The target was a bacterial ABM domain-containing protein.

Target sequence: MSQFTNIAFIRARSGKTEVLGQQLMSLIAPSRHEPGCLAYTIHQGRDEPNEWFIHEVWRSPEDLAAHLERPYVKAFLAQLPALMDGEIDMRAFQLIDLEPA

Starting antibody Fv, numbered sequentially along each chain: VH: EVQLLESGGGLVQPGGSLRLSCAASGFFFIIRTISWVRQAPGKGLEWVSSIYGAGGTTYYADSVKGRFTISRDNSKNTLYLQMNSLRAEDTAVYYCARLSRGSSSRSHVKHVWGQGTTVTVSS VL: QAVLTQPASLSASPGASASLTCTLRSGINVGDYSIYWYQQKPGSPPQYLLRYKSDSDKQQGSGVPSRFSGSKDASANAGILLISGLQSEDEADYYCMIYDDDLRVFGGGTKLTVL

Modelled complex:
Amino acid sequence: MSQFTNIAFIRARSGKTEVLGQQLMSLIAPSRHEPGCLAYTIHQGRDEPNEWFIHEVWRSPEDLAAHLERPYVKAFLAQLPALMDGEIDMRAFQLIDLEPA
Amino acid sequence: EVQLLESGGGLVQPGGSLRLSCAASGFFFIIRTISWVRQAPGKGLEWVSSIYGAGGTTYYADSVKGRFTISRDNSKNTLYLQMNSLRAEDTAVYYCARLSRGSSSRSHVKHVWGQGTTVTVSS
Amino acid sequence: QAVLTQPASLSASPGASASLTCTLRSGINVGDYSIYWYQQKPGSPPQYLLRYKSDSDKQQGSGVPSRFSGSKDASANAGILLISGLQSEDEADYYCMIYDDDLRVFGGGTKLTVL
């Protein structure tokens, strides 16, 4: 079991915080419906509300790659240049947990 | 590892056309903005064009607008620059570059340059 | 007027410090911009050094020694690349860059000579 955790940080352009949030929230339901998706949540910064991140867990890195090719994800990516300051800061993580008894 | 590899340079006459390619590997190409930057012999760096992720929003320097077209094929992880109506002043080494735009101190972005491909526009 | 102006050349001694400037044109304020710095050695592509917007908003490039640092001189409307403890391998061309909206703009470059 090689779960793949991805954290994607996205910073809104000035005045685009709410619109970016609405677009991010629209990804939740279709992403969770994908068979490779184990978790998908959207987070907003408490002290910097223009900062957002997606916490996503996939069965494999290949499932994340397939996700990025989905039409609804491509539609979101097409809107980002107008909404985002900078570019997506995407970081991969491995789950570390206690061994079951 | 992240890699960019340009190809397609060569000798061409003024008024001619040439298409450059840039093969990308080691990162999720579809979410990244990729740029062409050129350097004429003995001169500095000049940004030429950029193309944003899957939506393909494009930007051009004034010096190339209407003559150059940037494009990408996300299924092949490849960036292209179609250069038409070439002029002597387009002679340069053309670099494919990922010039990440940092937006905060915590941004974990990368900057990558290819080795370049040489375009010579001469009679 | 060029958007970014760099002196064409600068010389400094080994072990000393060099201060490379990147001056923004009138009409824009260095305080509003992240300044990106690149090093280029002969026959090689440029390499990213660092980005500086403020002391709380900066990034060192991977593997770039801490003797390279960024700052700004607000009174001169300029970004600054400081190289301390100069070594012979620091002899190179140095470029600054900013984003002008979604466009990228490079300075003309400074040739640093270490004598």

Every effect reported here rests on a computed assessment of a predicted interface, so neither structures nor outcomes were measured.

## Round 1: heavy I30V

The edit I30V, in heavy CDR-H1, was predicted to impair binding severely. The isoleucine had rested against L68 and K74 on the target's helices, whereas the valine variant could not be placed with confidence. Valine is only one carbon smaller, which suggested that reach mattered here. The starting sequence remained the working design.

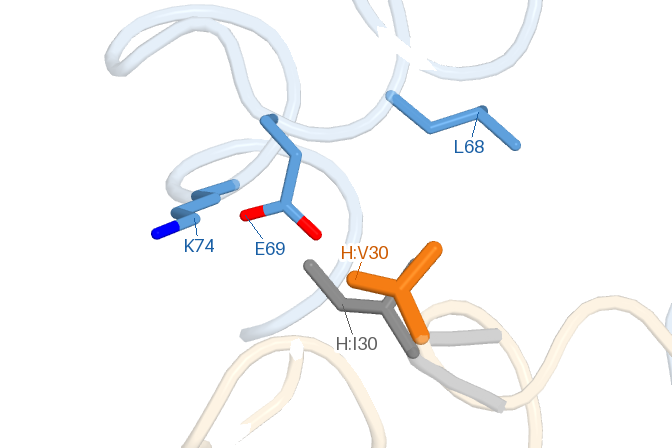
Heavy I30V near target L68, E69 and K74, with the old side chain gray, the new one orange and target residues blue. Only one of the repeated predictions is pictured each time, with dashes for its possible hydrogen bonds; some don't hold up in repeat predictions, and the text doesn't count them.

## Round 2: heavy Y52I/R106H

With heavy Y52I/R106H the modelled interface deteriorated, and both edits were dropped. In CDR-H2, Y52 had lain against target P81; in CDR-H3, R106 had formed a salt bridge with target E51 and a backbone hydrogen bond to target R91. Losing either the ring or the charge could have been responsible, but no reliable pose emerged.

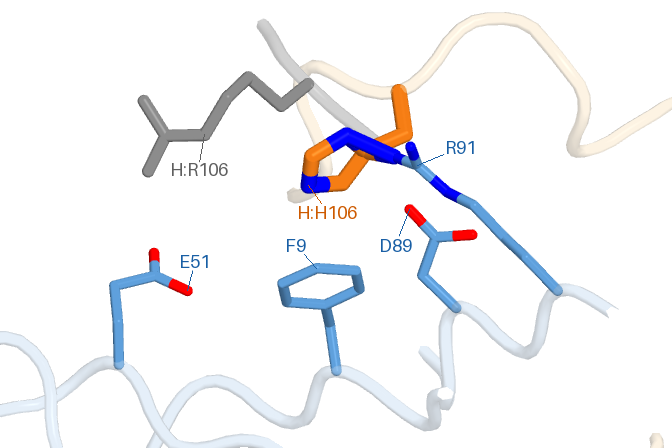
Heavy R106H with target F9, E51, D89 and R91.

## Round 3: light D102Y

Light D102Y, in CDR-L3, caused a large deterioration of the modelled interface and was discarded. The aspartate had only grazed target R13, and the variant's placement was uncertain. So faint a contact did not explain so large an effect.

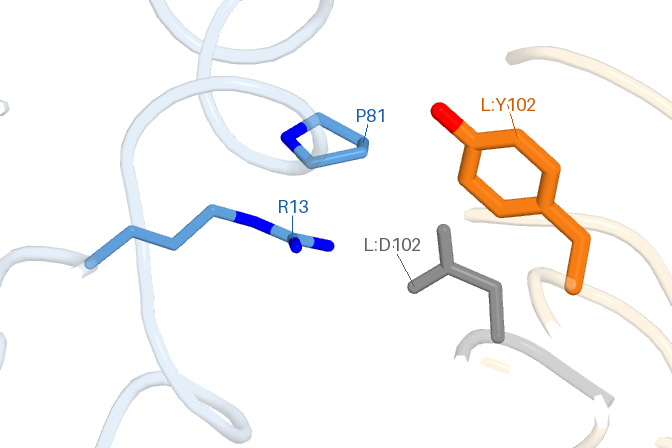
Light D102Y with target R13 and P81.

## Round 4: heavy F28Y

Heavy F28Y was predicted to improve binding and entered the working design. Both rings at this CDR-H1 position covered the same hydrophobic patch, formed by target L64, A65 and L68 on a helix and M90 on a strand. Tyrosine preserved the aromatic packing, but the contacts did not reveal what its hydroxyl added.

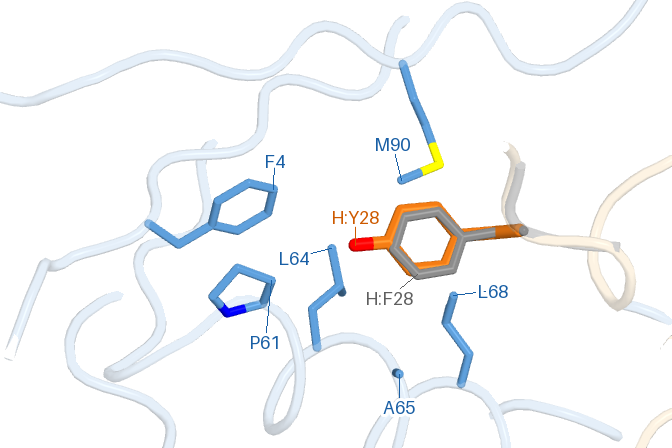
Heavy F28Y with target L64, A65, L68 and M90.

## Round 5: heavy R101H/S103L

The modelled interface was essentially unchanged by heavy R101H/S103L, and these CDR-H3 edits were not kept. Histidine removed a like-charge approach to target R13 while preserving packing with target G86 and a backbone-to-backbone hydrogen bond with E87. Heavy S103 had packed against target R11 and bonded to it through its own backbone; leucine merely brushed it. A gain and a loss may have cancelled.

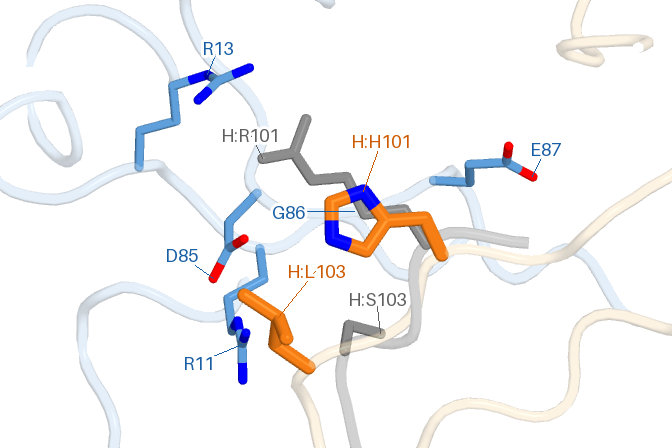
Heavy R101H/S103L with target R11, R13, D85, G86 and E87.

## Round 6: heavy G56D

Heavy G56D improved the modelled interface and was carried forward. Neither residue at this CDR-H2 position touched the target consistently in this comparison, so the contacts offered no explanation. Replacing a flexible glycine may have steadied the loop.

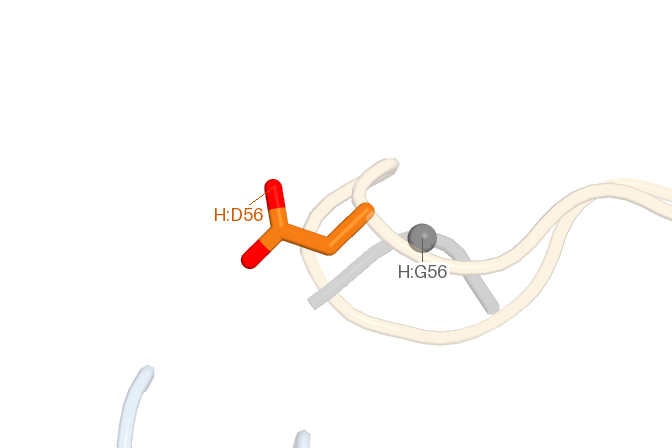
Heavy G56D, with no target residue close enough to be drawn.

## Round 7: heavy R32Y

A large loss of predicted binding ruled out heavy R32Y. In the working design, this CDR-H1 arginine formed a salt bridge with E87 and a hydrogen bond to the backbone of I88, both in a target loop. Tyrosine only skimmed these residues and target M90. Heavy R101 also lost a hydrogen bond to E87, and heavy S103 let go of target D85. A neutral ring apparently could not replace a flexible, charged donor.

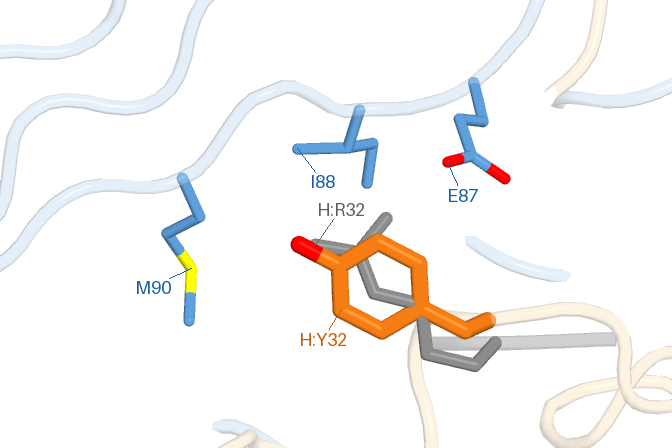
Heavy R32Y with target E87, I88 and M90.

## Round 8: heavy Y28G

The modelled interface deteriorated sharply with heavy Y28G, so tyrosine stayed. Glycine made no lasting contact where the ring had covered target L64, A65, L68 and M90. Heavy CDR-H3 also lost contacts with target E48, G86 and D89, suggesting that the ring helped to seat the binder as a whole.

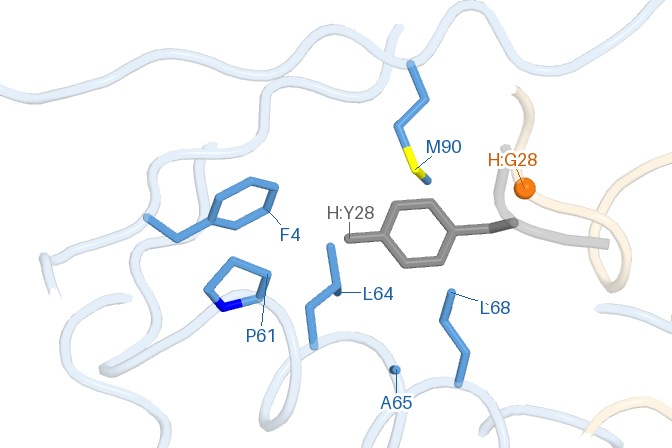
Heavy Y28G with target L64, A65, L68 and M90.

## Round 9: heavy Y52F/V109G

Heavy Y52F/V109G was predicted to improve binding, and both edits joined the working design. Phenylalanine kept the tyrosine's contact with target P81 and added L77, a fitting partner for a less polar ring. In CDR-H3, V109 had leaned on target D89, while glycine only grazed E87.

Elsewhere, heavy T57 gained packing against target P81, and light D101 and D102 formed salt bridges with target R13. Heavy CDR-H3 gave up polar contacts with target E48, D85 and D89. The binder may have shifted toward the P81 and R13 side of the site, but neither edit could be credited alone.

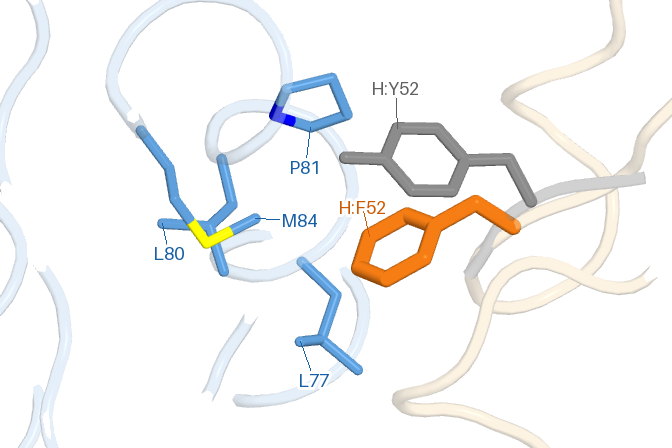
Heavy Y52F with target L77, L80, P81 and M84.

## Round 10: heavy R32Y

Repeated in the updated working design, heavy R32Y was predicted to impair binding and was again rejected. The bonds to target E87 and I88 gave way to marginal contact, and light D101 lost its salt bridge with target R13. A new hydrogen bond from heavy Y28 to the backbone of target P61 evidently did not compensate.

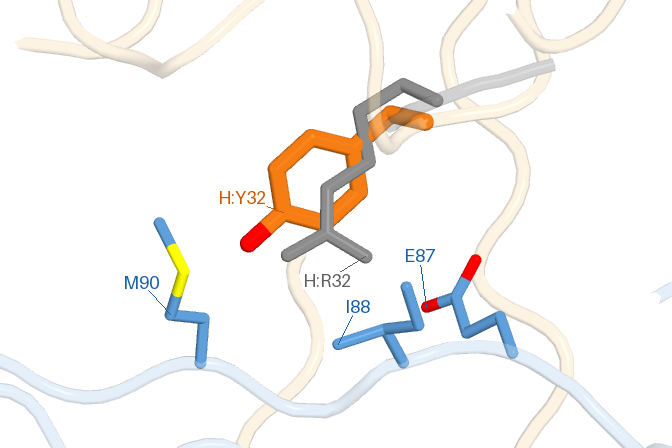
Heavy R32Y beside target E87, I88 and M90.

## Round 11: heavy Y28I

With heavy Y28I the modelled interface deteriorated, and the edit was set aside. Of the target patch beneath the tyrosine, isoleucine reached only L68. Heavy I31 lost its own contact with L68, heavy R106 its hydrogen bond to target R91, and light D101 its salt bridge. Hydrophobicity alone seemed insufficient without the breadth of a ring.

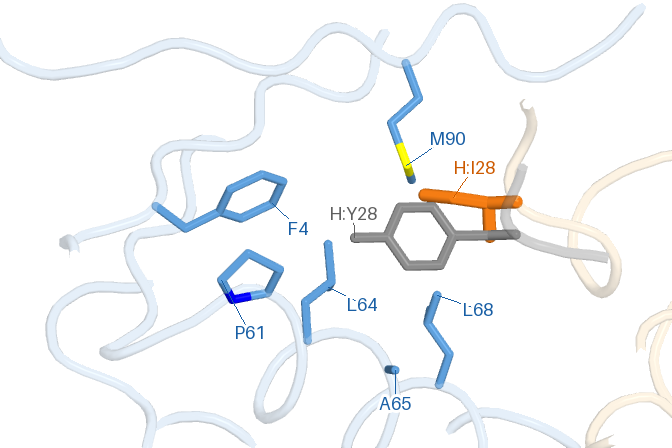
Heavy Y28I with target L64, A65, L68 and M90.

## Round 12: heavy F52M

Heavy F52M was predicted to impair binding greatly, so phenylalanine was retained. Methionine still met target P81 but no longer L77. Heavy I30, I31 and T57 lost packing with target L77, I88 and P81, respectively. A rigid ring probably supported the surrounding contacts better than a flexible chain.

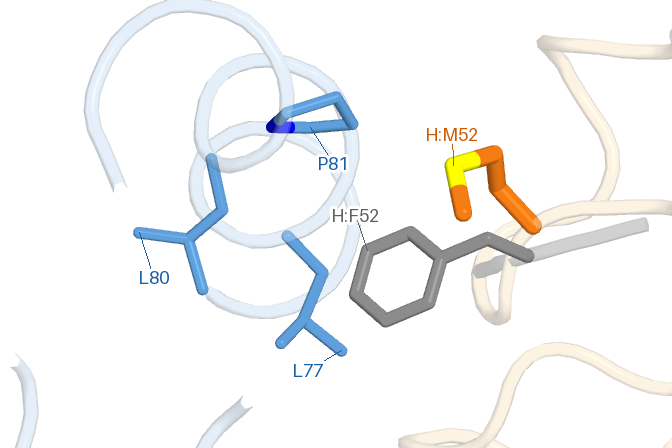
Heavy F52M with target L77, L80 and P81.

## Round 13: heavy T57W/light D102Y

Predicted binding stayed about the same with heavy T57W/light D102Y, and neither edit was adopted. In CDR-H2, tryptophan kept the threonine's contact with target P81, added A82 and hydrogen-bonded to the backbone of A78. Light Y102 replaced the salt bridge to target R13 with packing and hydrogen bonds at both R13 and P81, while heavy A54 lost target K74.

Broader contact thus brought no net benefit. The large penalty of round 3 did not recur, perhaps because of the partner edit or the changed working design.

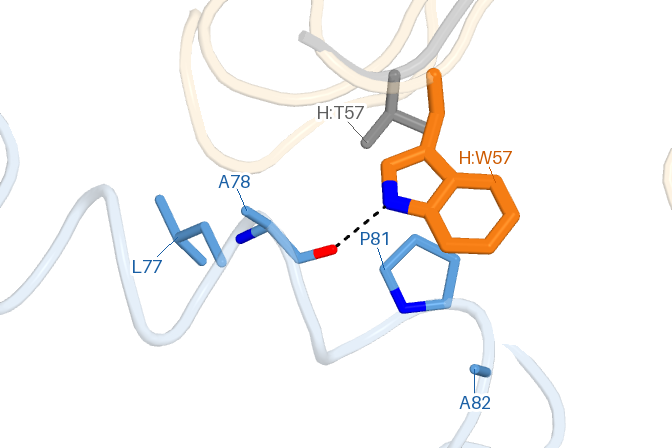
Heavy T57W with target L77, A78, P81 and A82.

## Round 14: heavy Y28L

Heavy Y28L was predicted to impair binding and was not kept. Like isoleucine, leucine held target L68 but gave up L64, A65 and M90, and light D101 again lost its salt bridge. The similar behaviour of the two isomers pointed to the missing ring rather than the position of the branch.

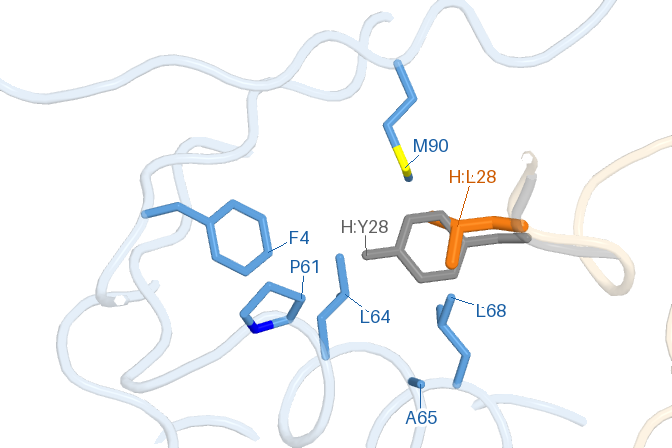
Heavy Y28L with target L64, A65, L68 and M90.

## Round 15: heavy I30Y/R101K

The modelled interface deteriorated severely with heavy I30Y/R101K, and the pair was discarded. I30 had fitted among target L68, K74 and L77; tyrosine kept only L68. Lysine preserved most of the arginine's contacts, including the like-charge approach to target R13, but lost a hydrogen bond to E87.

Despite new contacts elsewhere with target R11, M84 and E87, heavy Y28 came away from target A65 and L68, and heavy T57 from P81. The bulky Y30 may have displaced its neighbour, although the edits were not tested separately.

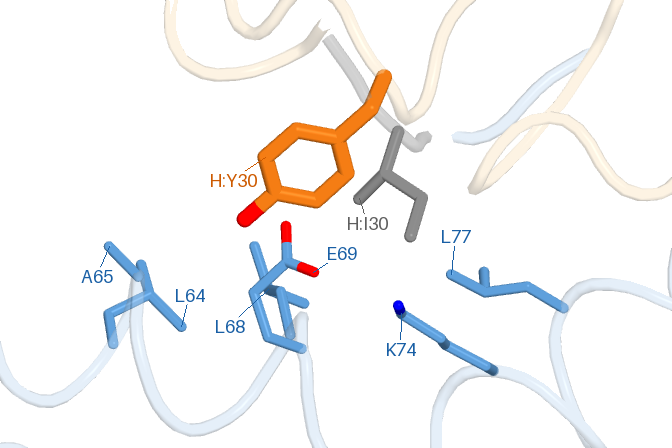
Heavy I30Y with target A65, L68, K74 and L77.

## Round 16: heavy I31M

Heavy I31M brought a steep fall in predicted binding and was rejected. This CDR-H1 isoleucine had bridged target L68 and L77 on the helices to I88 and M90. The methionine variant gave no dependable pose, so a need for a compact, branched side chain remained an inference.

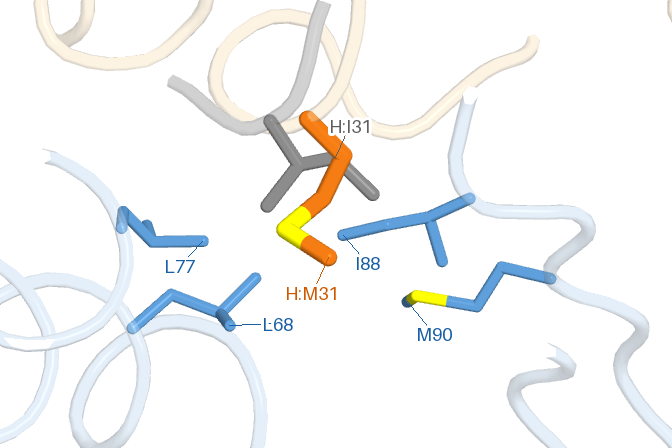
Heavy I31M with target L68, L77, I88 and M90.

## Round 17: heavy I30R

With heavy I30R the modelled interface deteriorated greatly, and isoleucine stayed. Arginine preserved the packing against target L68, K74 and L77 and added a salt bridge with E69, while heavy F52 gained target L80. However, the new positive charge sat close to K74. That repulsion, with the cost of confining a charge among leucines, probably outweighed the gains.

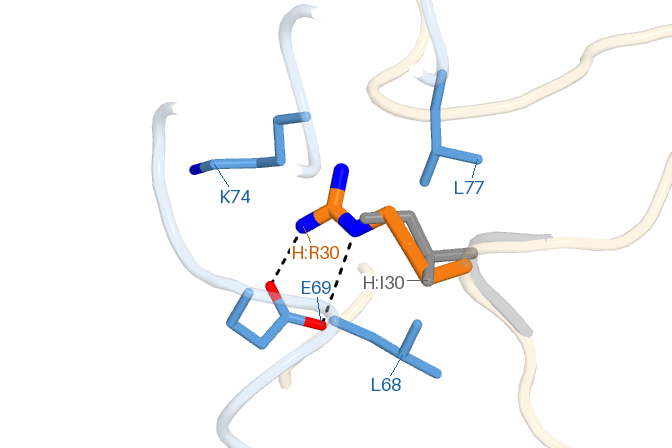
Heavy I30R with target L68, E69, K74 and L77.

## What the predictions favored

The best design in the series was the working design from round 9, carrying heavy F28Y/Y52F/G56D/V109G. Its interface was modelled with confidence, and its predicted binding was far better than that of the start.

Final sequence: VH: EVQLLESGGGLVQPGGSLRLSCAASGFYFIIRTISWVRQAPGKGLEWVSSIFGAGDTTYYADSVKGRFTISRDNSKNTLYLQMNSLRAEDTAVYYCARLSRGSSSRSHGKHVWGQGTTVTVSS VL: QAVLTQPASLSASPGASASLTCTLRSGINVGDYSIYWYQQKPGSPPQYLLRYKSDSDKQQGSGVPSRFSGSKDASANAGILLISGLQSEDEADYYCMIYDDDLRVFGGGTKLTVL

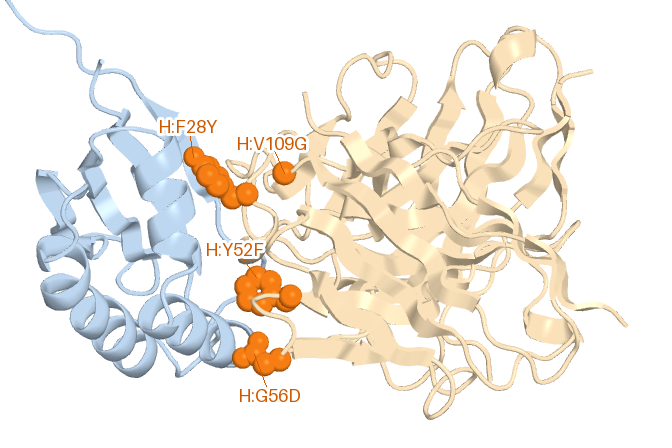
The final complex, with the target pale blue, the binder pale orange and side chains that differ from the start as orange spheres.

On the target's hydrophobic helical surface, the predictions favored closely fitting shapes: an aromatic ring at heavy 28, preferably tyrosine, isoleucines at heavy 30 and 31, and a ring at heavy 52 against target L77 and P81. Phenylalanine served there in the best design, although it arrived together with heavy G109. Aspartate was preferred to glycine at heavy 56 and lay against target A78 in the final model.

Along the target's loops and strand, they favored polar partners, above all heavy R32 for target E87 and the I88 backbone. Heavy R101 and R106 contributed backbone hydrogen bonds to target E87 and R91, and light D101 and D102 paired with target R13.

The changes to avoid were removing the ring at heavy 28 or 52, shortening heavy 30 or making it positive, methionine at heavy 31 and tyrosine at heavy 32. Extra bulk at heavy 30 was also suspect, and added contacts alone did not ensure better predicted binding.